Mutating an antibody Fv against a PepSY domain-containing protein

The starting design was an antibody Fv that sat against a PepSY domain-containing protein from Pseudomonadaceae, gripping it with the loops of its heavy chain (HC) rather than its light chain (LC). None of these binders was made or assayed, so every structure and binding outcome is a prediction.

Target: MPVDLKGAVAVAIDAISDLFGSQGITNVLLEEIEPSGAGQWKVTIGFDRPADASDSPAVSLSQGLMALARRGRKYKVVLVDRETGEVDAVRDRQFE

Starting design: VH: EVQLQQSGAELVKPGASVKLSCTASGFIIKYSSIHWVKQRPEQGLEWIGRILVRPGDTKYDPKFQGKATITADTSSNTAYLQLSSLTSEDTAVYYCARDKYLSYWGQGTTLTVSS VL: DIVLTQSQKFMSTSVGDRVSVTCKASQNVGSNLAWYQQKPGQSPKALIYSASTRHSGVPDRFTGSGSGTDFTLTISNVQSEDLAEYFCQQYYSLPYTFGGGTKLEIK

Predicted complex (target, then binder):
Amino acid sequence: MPVDLKGAVAVAIDAISDLFGSQGITNVLLEEIEPSGAGQWKVTIGFDRPADASDSPAVSLSQGLMALARRGRKYKVVLVDRETGEVDAVRDRQFE
Amino acid sequence: EVQLQQSGAELVKPGASVKLSCTASGFIIKYSSIHWVKQRPEQGLEWIGRILVRPGDTKYDPKFQGKATITADTSSNTAYLQLSSLTSEDTAVYYCARDKYLSYWGQGTTLTVSS
Amino acid sequence: DIVLTQSQKFMSTSVGDRVSVTCKASQNVGSNLAWYQQKPGQSPKALIYSASTRHSGVPDRFTGSGSGTDFTLTISNVQSEDLAEYFCQQYYSLPYTFGGGTKLEIK
């Protein structure tokens, strides 16, 4: 059965969570989805990675705010096969 | 790098069952499919079937329905092919391969069914 | 089942030559055709998918062409290491099927 847009997003988010979840990522969100000429969905997923608090020069009283302020937003492109739902690749977004 | 490492050669008697393994490195099989292919010198290459690992969905060539069972274990990153009620016709080299394009192949496992 | 016919079972050529391996499908498979190389004693290796797209790392002397029912793998500037059997395979419909193979010998 072909994989629709909703199914492709679900697969992509699941794959990102599996690959990067141990890094404490948050705000895992669809940023973009488009068809690809290779019979794929090209799914761009964005997420935040918190900085390690031990690397911060800030005092501990505002660690929650400092962790949020130090987050870098990362973007990955997940290629999902339209027919099978296979993840063919996970790549960095170009020109990031 | 993507690799598929298959289990070693098997010598088994007719009527027995065997379970061949295919362990992936360089990718997570959960998000892929694993296909199995049989090769005999005079019969060429025959697609046995595949598993879409994430949903657990299997498909088989009707010729292998009831003969072959394809499974996967995501925790060990390993796919399996079980062959039952073995006969001399099952003597062959068995390959696993990744994705619908069969982009990466294991080294093959030689199965010999002999009295 | 879709039958793939490689009418040339054996071909002989020389280093530097251009050779073409043909594959004919019993019904229209669009561009859902792949080519594999199997060297003696080795497992198959993927060369081409989608009829004409080379896999990463495949030399550009390997060219796939065709669509529908008639497909060709062309090897230009043949090298000694191209000694192998070449198979086509369709993935248009289940079960996937392979051609019978074409053995390329290098003089």

Numbering runs sequentially along each chain, and binder residues are marked HC or LC. The Fv covered a target helix bearing Val11, Asp14, Ala15 and Asp18, and a loop from Thr84 to Val87. HC Tyr31 bridged helix and loop, while HC Lys30 and Lys100 formed salt bridges with target Asp18 and Asp81, respectively. Each step mutated the parent, meaning the best design so far.

The first step was HC Y31H. The tyrosine had rested against target Asp14, Ala15, Asp18 and Val87, hydrogen bonding to Asp18 and to the backbones of Asp14 and Val87. The mutation was predicted to be tolerated, without gain, and the parent stayed. Histidine lost the Asp14 hydrogen bond and the packing against Asp18, which HC Ile28 now contacted. The smaller ring apparently did much the same job.

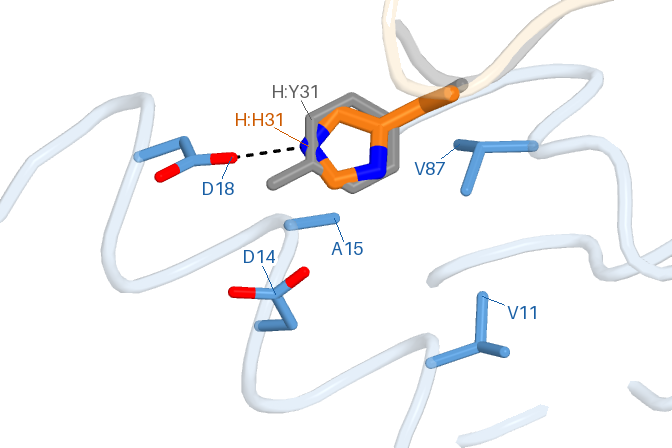
HC Y31H, with the old side chain in gray, the new one in orange, and target Val11, Asp14, Ala15, Asp18 and Val87 in blue. Dashes in these pictures mark polar contacts in a single prediction; the text counts only contacts that most of the models share.

Step two combined HC S32R and L52N. The serine had grazed target Glu86 and Val87, and the leucine had lain against Thr84 and Glu86. The variant badly underperformed in silico and was dropped. It could not be placed reliably on the target. Arginine may have crowded the loop, or asparagine may have sacrificed useful nonpolar contact.

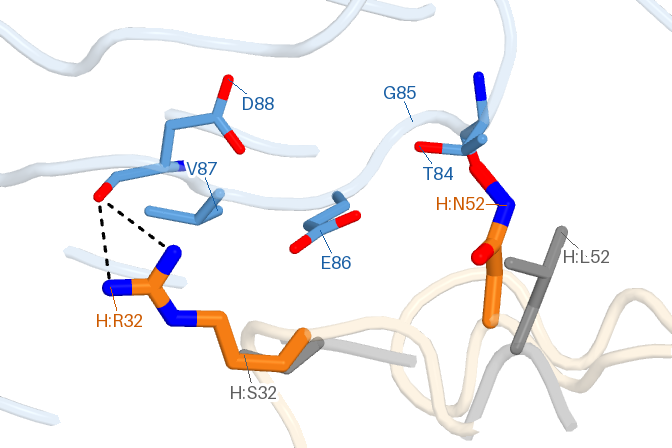
HC S32R and L52N beside target Thr84 through Asp88.

Step three introduced HC S33Y, R54N and Y101H. The serine had hydrogen bonded to target Glu86 through both backbone and side chain, the arginine had leaned on Val11, and the tyrosine had brushed Ala38 and Asp81. Predicted binding was far weaker, so the parent remained. No dependable pose emerged. A bulky ring in the serine's place was one plausible cause among these mutations.

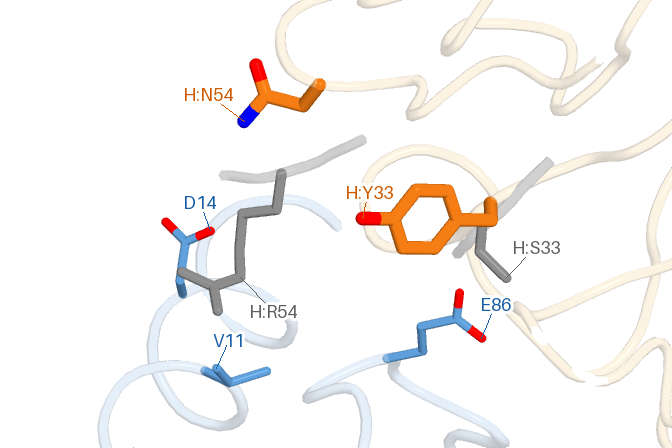
HC S33Y and R54N with target Val11, Asp14 and Glu86.

Next came HC I28E, replacing an isoleucine that lay against target Leu19. It was predicted to be severely damaging and was discarded. The binding mode became uncertain, perhaps because a carboxylate both gave up hydrophobic contact and repelled nearby target Asp18.

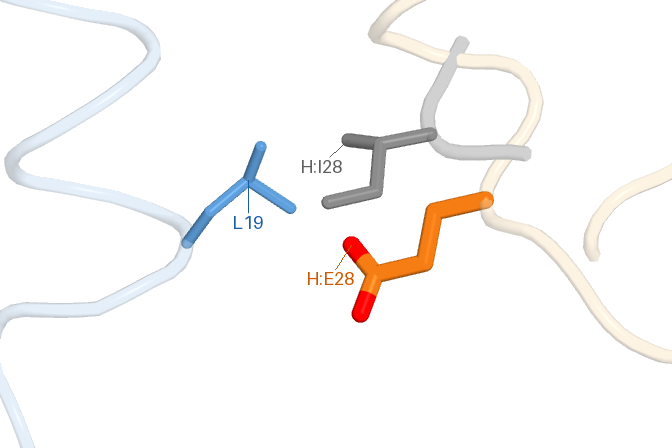
HC I28E next to target Leu19.

Step five made HC Y31W, S33D and L52M, changing the ring between helix and loop, the serine bonded to target Glu86, and the leucine against Thr84 and Glu86. The modelled interaction got much weaker, and the set was rejected. With no trustworthy pose, the cause stayed open, though an aspartate facing target Glu86 would be expected to repel it.

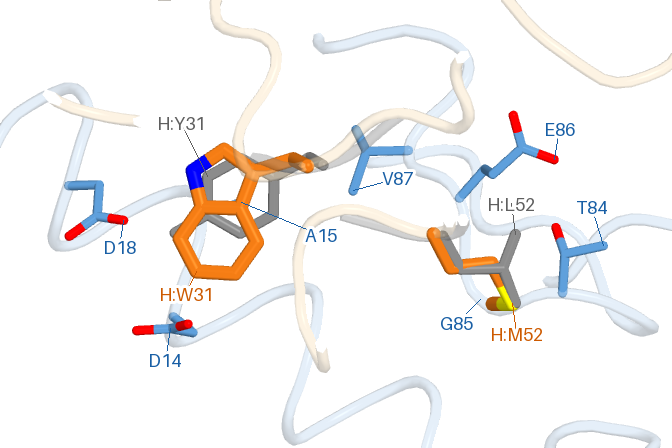
HC Y31W and L52M, overlaid on the parent's pose, with target Asp14, Ala15, Asp18 and Thr84 through Val87.

Step six combined HC Y31H with S32T and D57E. The tyrosine had spanned helix and loop, the serine had skimmed target Glu86 and Val87, and the aspartate had made no lasting contact. This variant outperformed the parent in silico and replaced it. Histidine retained all the tyrosine's contacts except the Asp14 hydrogen bond, and HC Ile28 settled against target Asp18. The threonine just reached target Glu86, and the glutamate Met1. Since histidine alone had been neutral, the gain presumably needed at least one companion mutation.

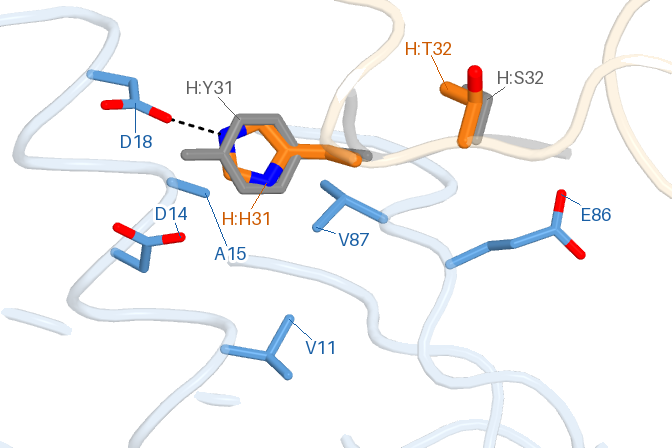
HC Y31H and S32T with target Val11, Asp14, Ala15, Asp18, Glu86 and Val87.

Step seven tried HC K30D, H31D and R54Q. In this parent, the lysine paired with target Asp14 and Asp18, and the histidine bridged helix and loop. The arginine touched Val11, formed a salt bridge with Asp14 and hydrogen bonded to the Gly85 backbone. The mutations were predicted to destabilize the complex greatly and were not kept. No convincing pose was found, probably because removing positive charges and adding negative ones set the binder against the acidic helix.

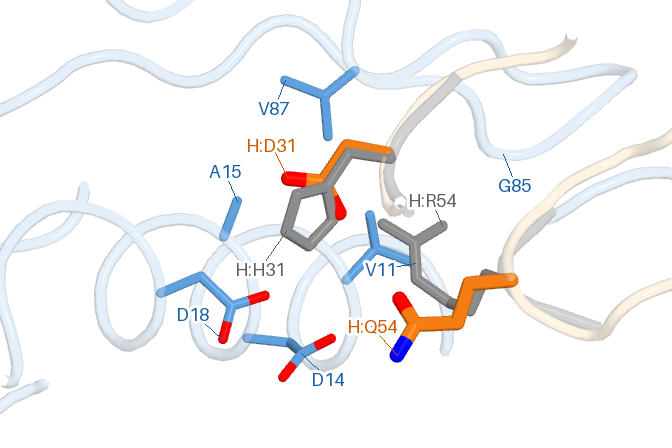
HC H31D and R54Q, overlaid on the parent's pose, with target Val11, Asp14, Ala15, Asp18, Gly85 and Val87.

Step eight, HC P55N, changed a proline with no persistent target contact. It was predicted to be advantageous and joined the parent. The asparagine also stayed clear of the target, so contacts did not explain the gain. Removing proline's backbone constraint may have eased the loop carrying HC Arg54.

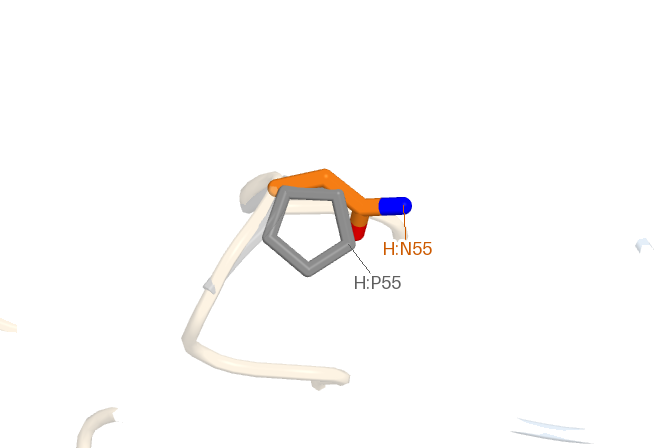
HC P55N, with no target residue close enough to draw.

Step nine, LC N32D, altered an asparagine that did not engage the target. Predicted binding was essentially unchanged, and the parent was retained. The aspartate made no steady contact either, so its charge was probably too distant to matter.

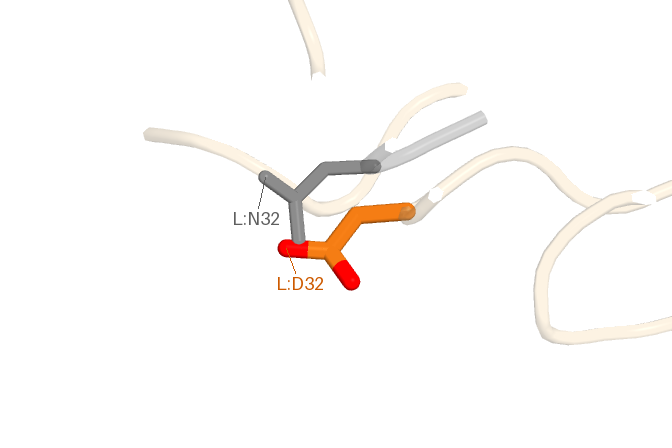
LC N32D, with no target residue within drawing range.

In step ten, HC S33G removed the side chain that nestled against target Glu86 and hydrogen bonded to it. The modelled interaction got weaker, and serine stayed. Glycine preserved only the backbone hydrogen bond. HC Ile28 gained contact with target Leu19, and HC Lys100 a salt bridge with Glu83, but these apparently could not make up for the missing hydroxyl.

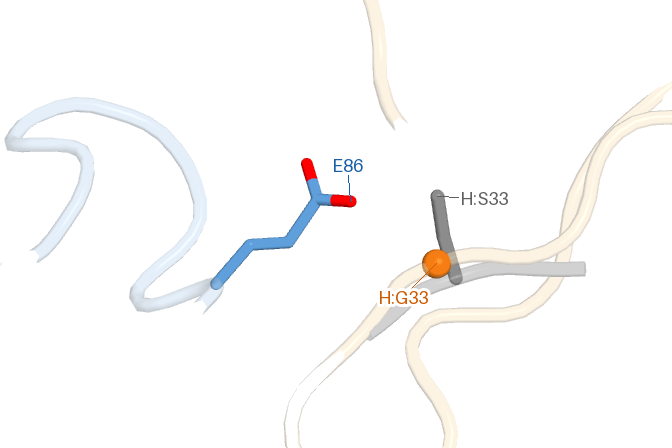
HC S33G beside target Glu86.

Step eleven was HC R50Y, at an arginine without a regular target partner. The variant underperformed in silico and was set aside. Tyrosine found no partner either, leaving the loss unexplained by contacts. The arginine might have supported neighboring loops or supplied long-range attraction to the acidic surface.

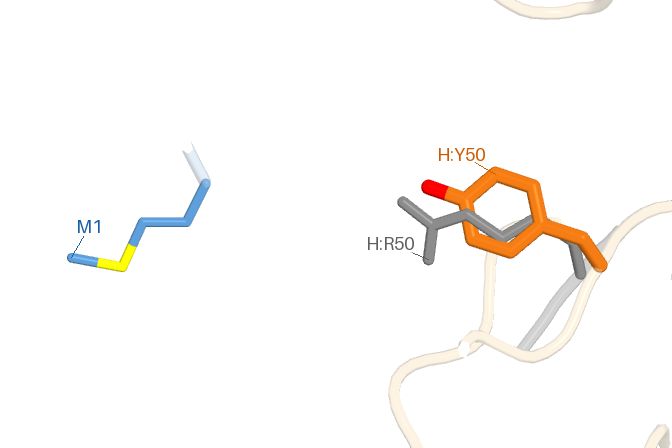
HC R50Y near target Met1.

Step twelve paired HC Y101W with LC H55Y, where neither parent residue touched the target consistently. The pair was predicted to stabilize the complex and was carried forward. The tryptophan lay against target Asp88, while HC Lys100 added a salt bridge with Asp88 and a backbone hydrogen bond to Glu86. The LC tyrosine remained out of contact. The larger indole may have seated the third HC loop more closely, although neither mutation was tried alone.

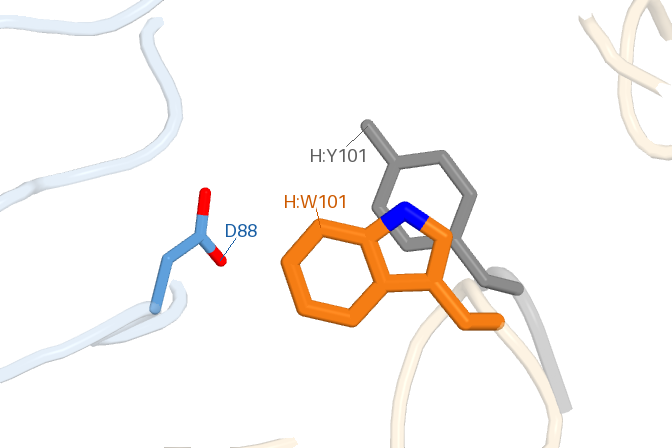
HC Y101W with target Asp88.

Step thirteen, HC H31Y, restored the original residue where histidine touched target Asp14, Ala15, Asp18 and Val87. Predicted binding was weaker, so histidine stayed. Tyrosine regained its hydrogen bond to the Asp14 backbone, but HC Ile28 lost target Asp18, HC Lys30 lost Asp14, and HC Arg54 lost Gly85. The rings had been interchangeable in the starting design, but in this background the smaller one seemed to let its neighbors engage better.

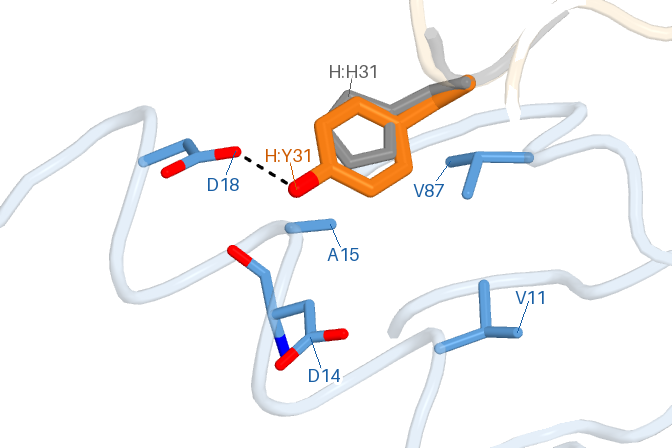
HC H31Y with target Val11, Asp14, Ala15, Asp18 and Val87.

Step fourteen, HC I28A, shortened the side chain resting on target Asp18. The mutation was predicted to be damaging and was not adopted. Alanine scarcely reached Asp18, and HC Arg54 lost its hydrogen bond to target Gly85. Together with the glutamate result, this suggested a need for nonpolar bulk here.

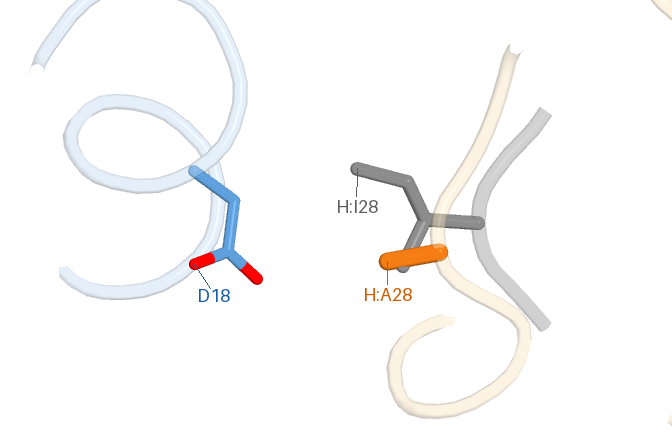
HC I28A beside target Asp18.

Step fifteen, HC K30R, exchanged the lysine paired with target Asp14 and Asp18 for another basic residue. It underperformed in silico, and lysine was retained. Arginine kept those salt bridges, but HC Arg54 lost its own to target Asp14. The broader guanidinium group may have competed for that carboxylate.

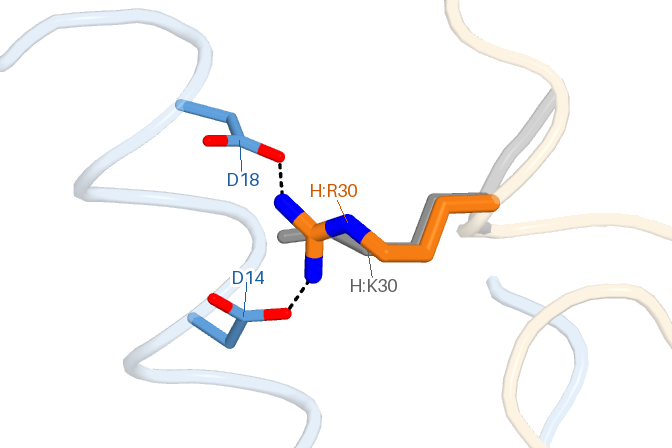
HC K30R with target Asp14 and Asp18.

Step sixteen combined HC K30N and R54W, replacing the lysine at target Asp14 and Asp18 and the arginine at Val11, Asp14 and Gly85. The modelled interaction became far weaker, and the parent stood. The variant had no reliable placement, consistent with losing the positive charges facing the helix, though tryptophan's bulk could also have contributed.

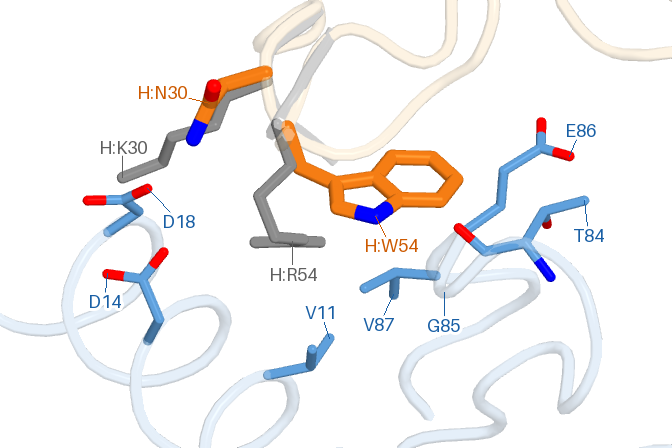
HC K30N and R54W, overlaid on the parent's pose, with target Val11, Asp14, Asp18 and Thr84 through Val87.

Step seventeen, HC S33K, replaced the serine bonded to target Glu86. It was predicted to destabilize the complex severely and was rejected. No credible pose remained, despite the complementary charge. Considered alongside glycine, tyrosine and aspartate, lysine pointed to a snug site suited to a small, neutral hydrogen bond donor.

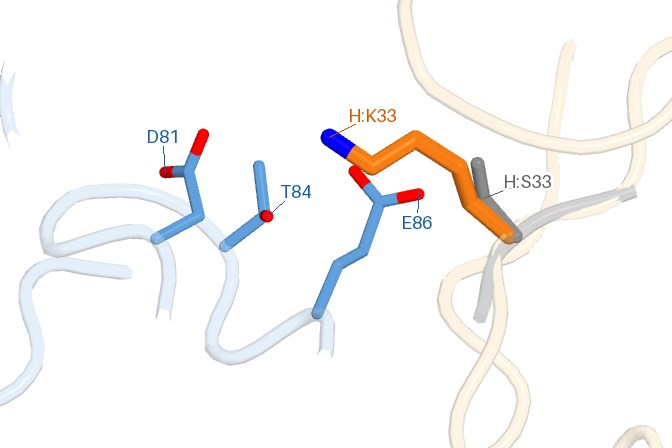
HC S33K, overlaid on the parent's pose, with target Asp81, Thr84 and Glu86.

The best design was the one from step twelve, carrying HC Y31H, S32T, P55N, D57E and Y101W with LC H55Y. It far outperformed the starting design in silico, although its predicted interface was only moderately certain.

Final design: VH: EVQLQQSGAELVKPGASVKLSCTASGFIIKHTSIHWVKQRPEQGLEWIGRILVRNGETKYDPKFQGKATITADTSSNTAYLQLSSLTSEDTAVYYCARDKWLSYWGQGTTLTVSS VL: DIVLTQSQKFMSTSVGDRVSVTCKASQNVGSNLAWYQQKPGQSPKALIYSASTRYSGVPDRFTGSGSGTDFTLTISNVQSEDLAEYFCQQYYSLPYTFGGGTKLEIK

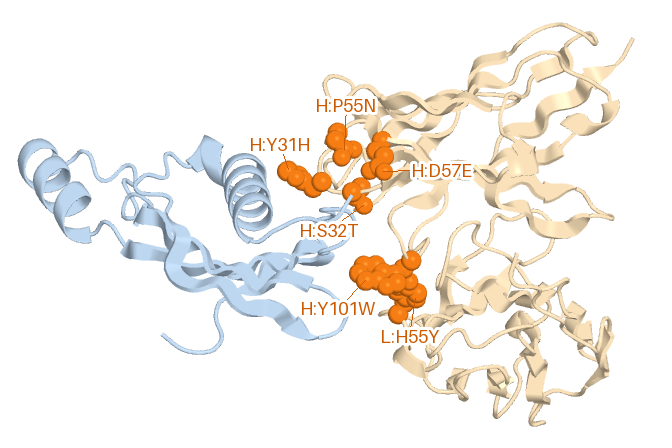
The whole final complex, with the target in pale blue, the binder in pale orange and the side chains that differ from the start as orange spheres.

Against this target, the predictions favored basic side chains placed precisely on an acidic surface: HC Lys30 at target Asp14 and Asp18, HC Arg54 at Asp14, and HC Lys100 at Asp81 and Asp88. Between them, they favored a compact ring, HC His31, linking helix and loop, and a small hydroxyl, HC Ser33, at target Glu86. Nonpolar bulk completed the interface, with HC Ile28 against target Asp18, HC Leu52 against Thr84 and Glu86, and HC Trp101 against Asp88, though the last two were never varied alone. The predictions argued against acidic residues facing the helix or Glu86, removing the basic anchors, and shrinking HC Ile28 or Ser33. Even positive charge was disfavored where it seemed not to fit, as with arginine at HC position 30 or lysine at HC position 33.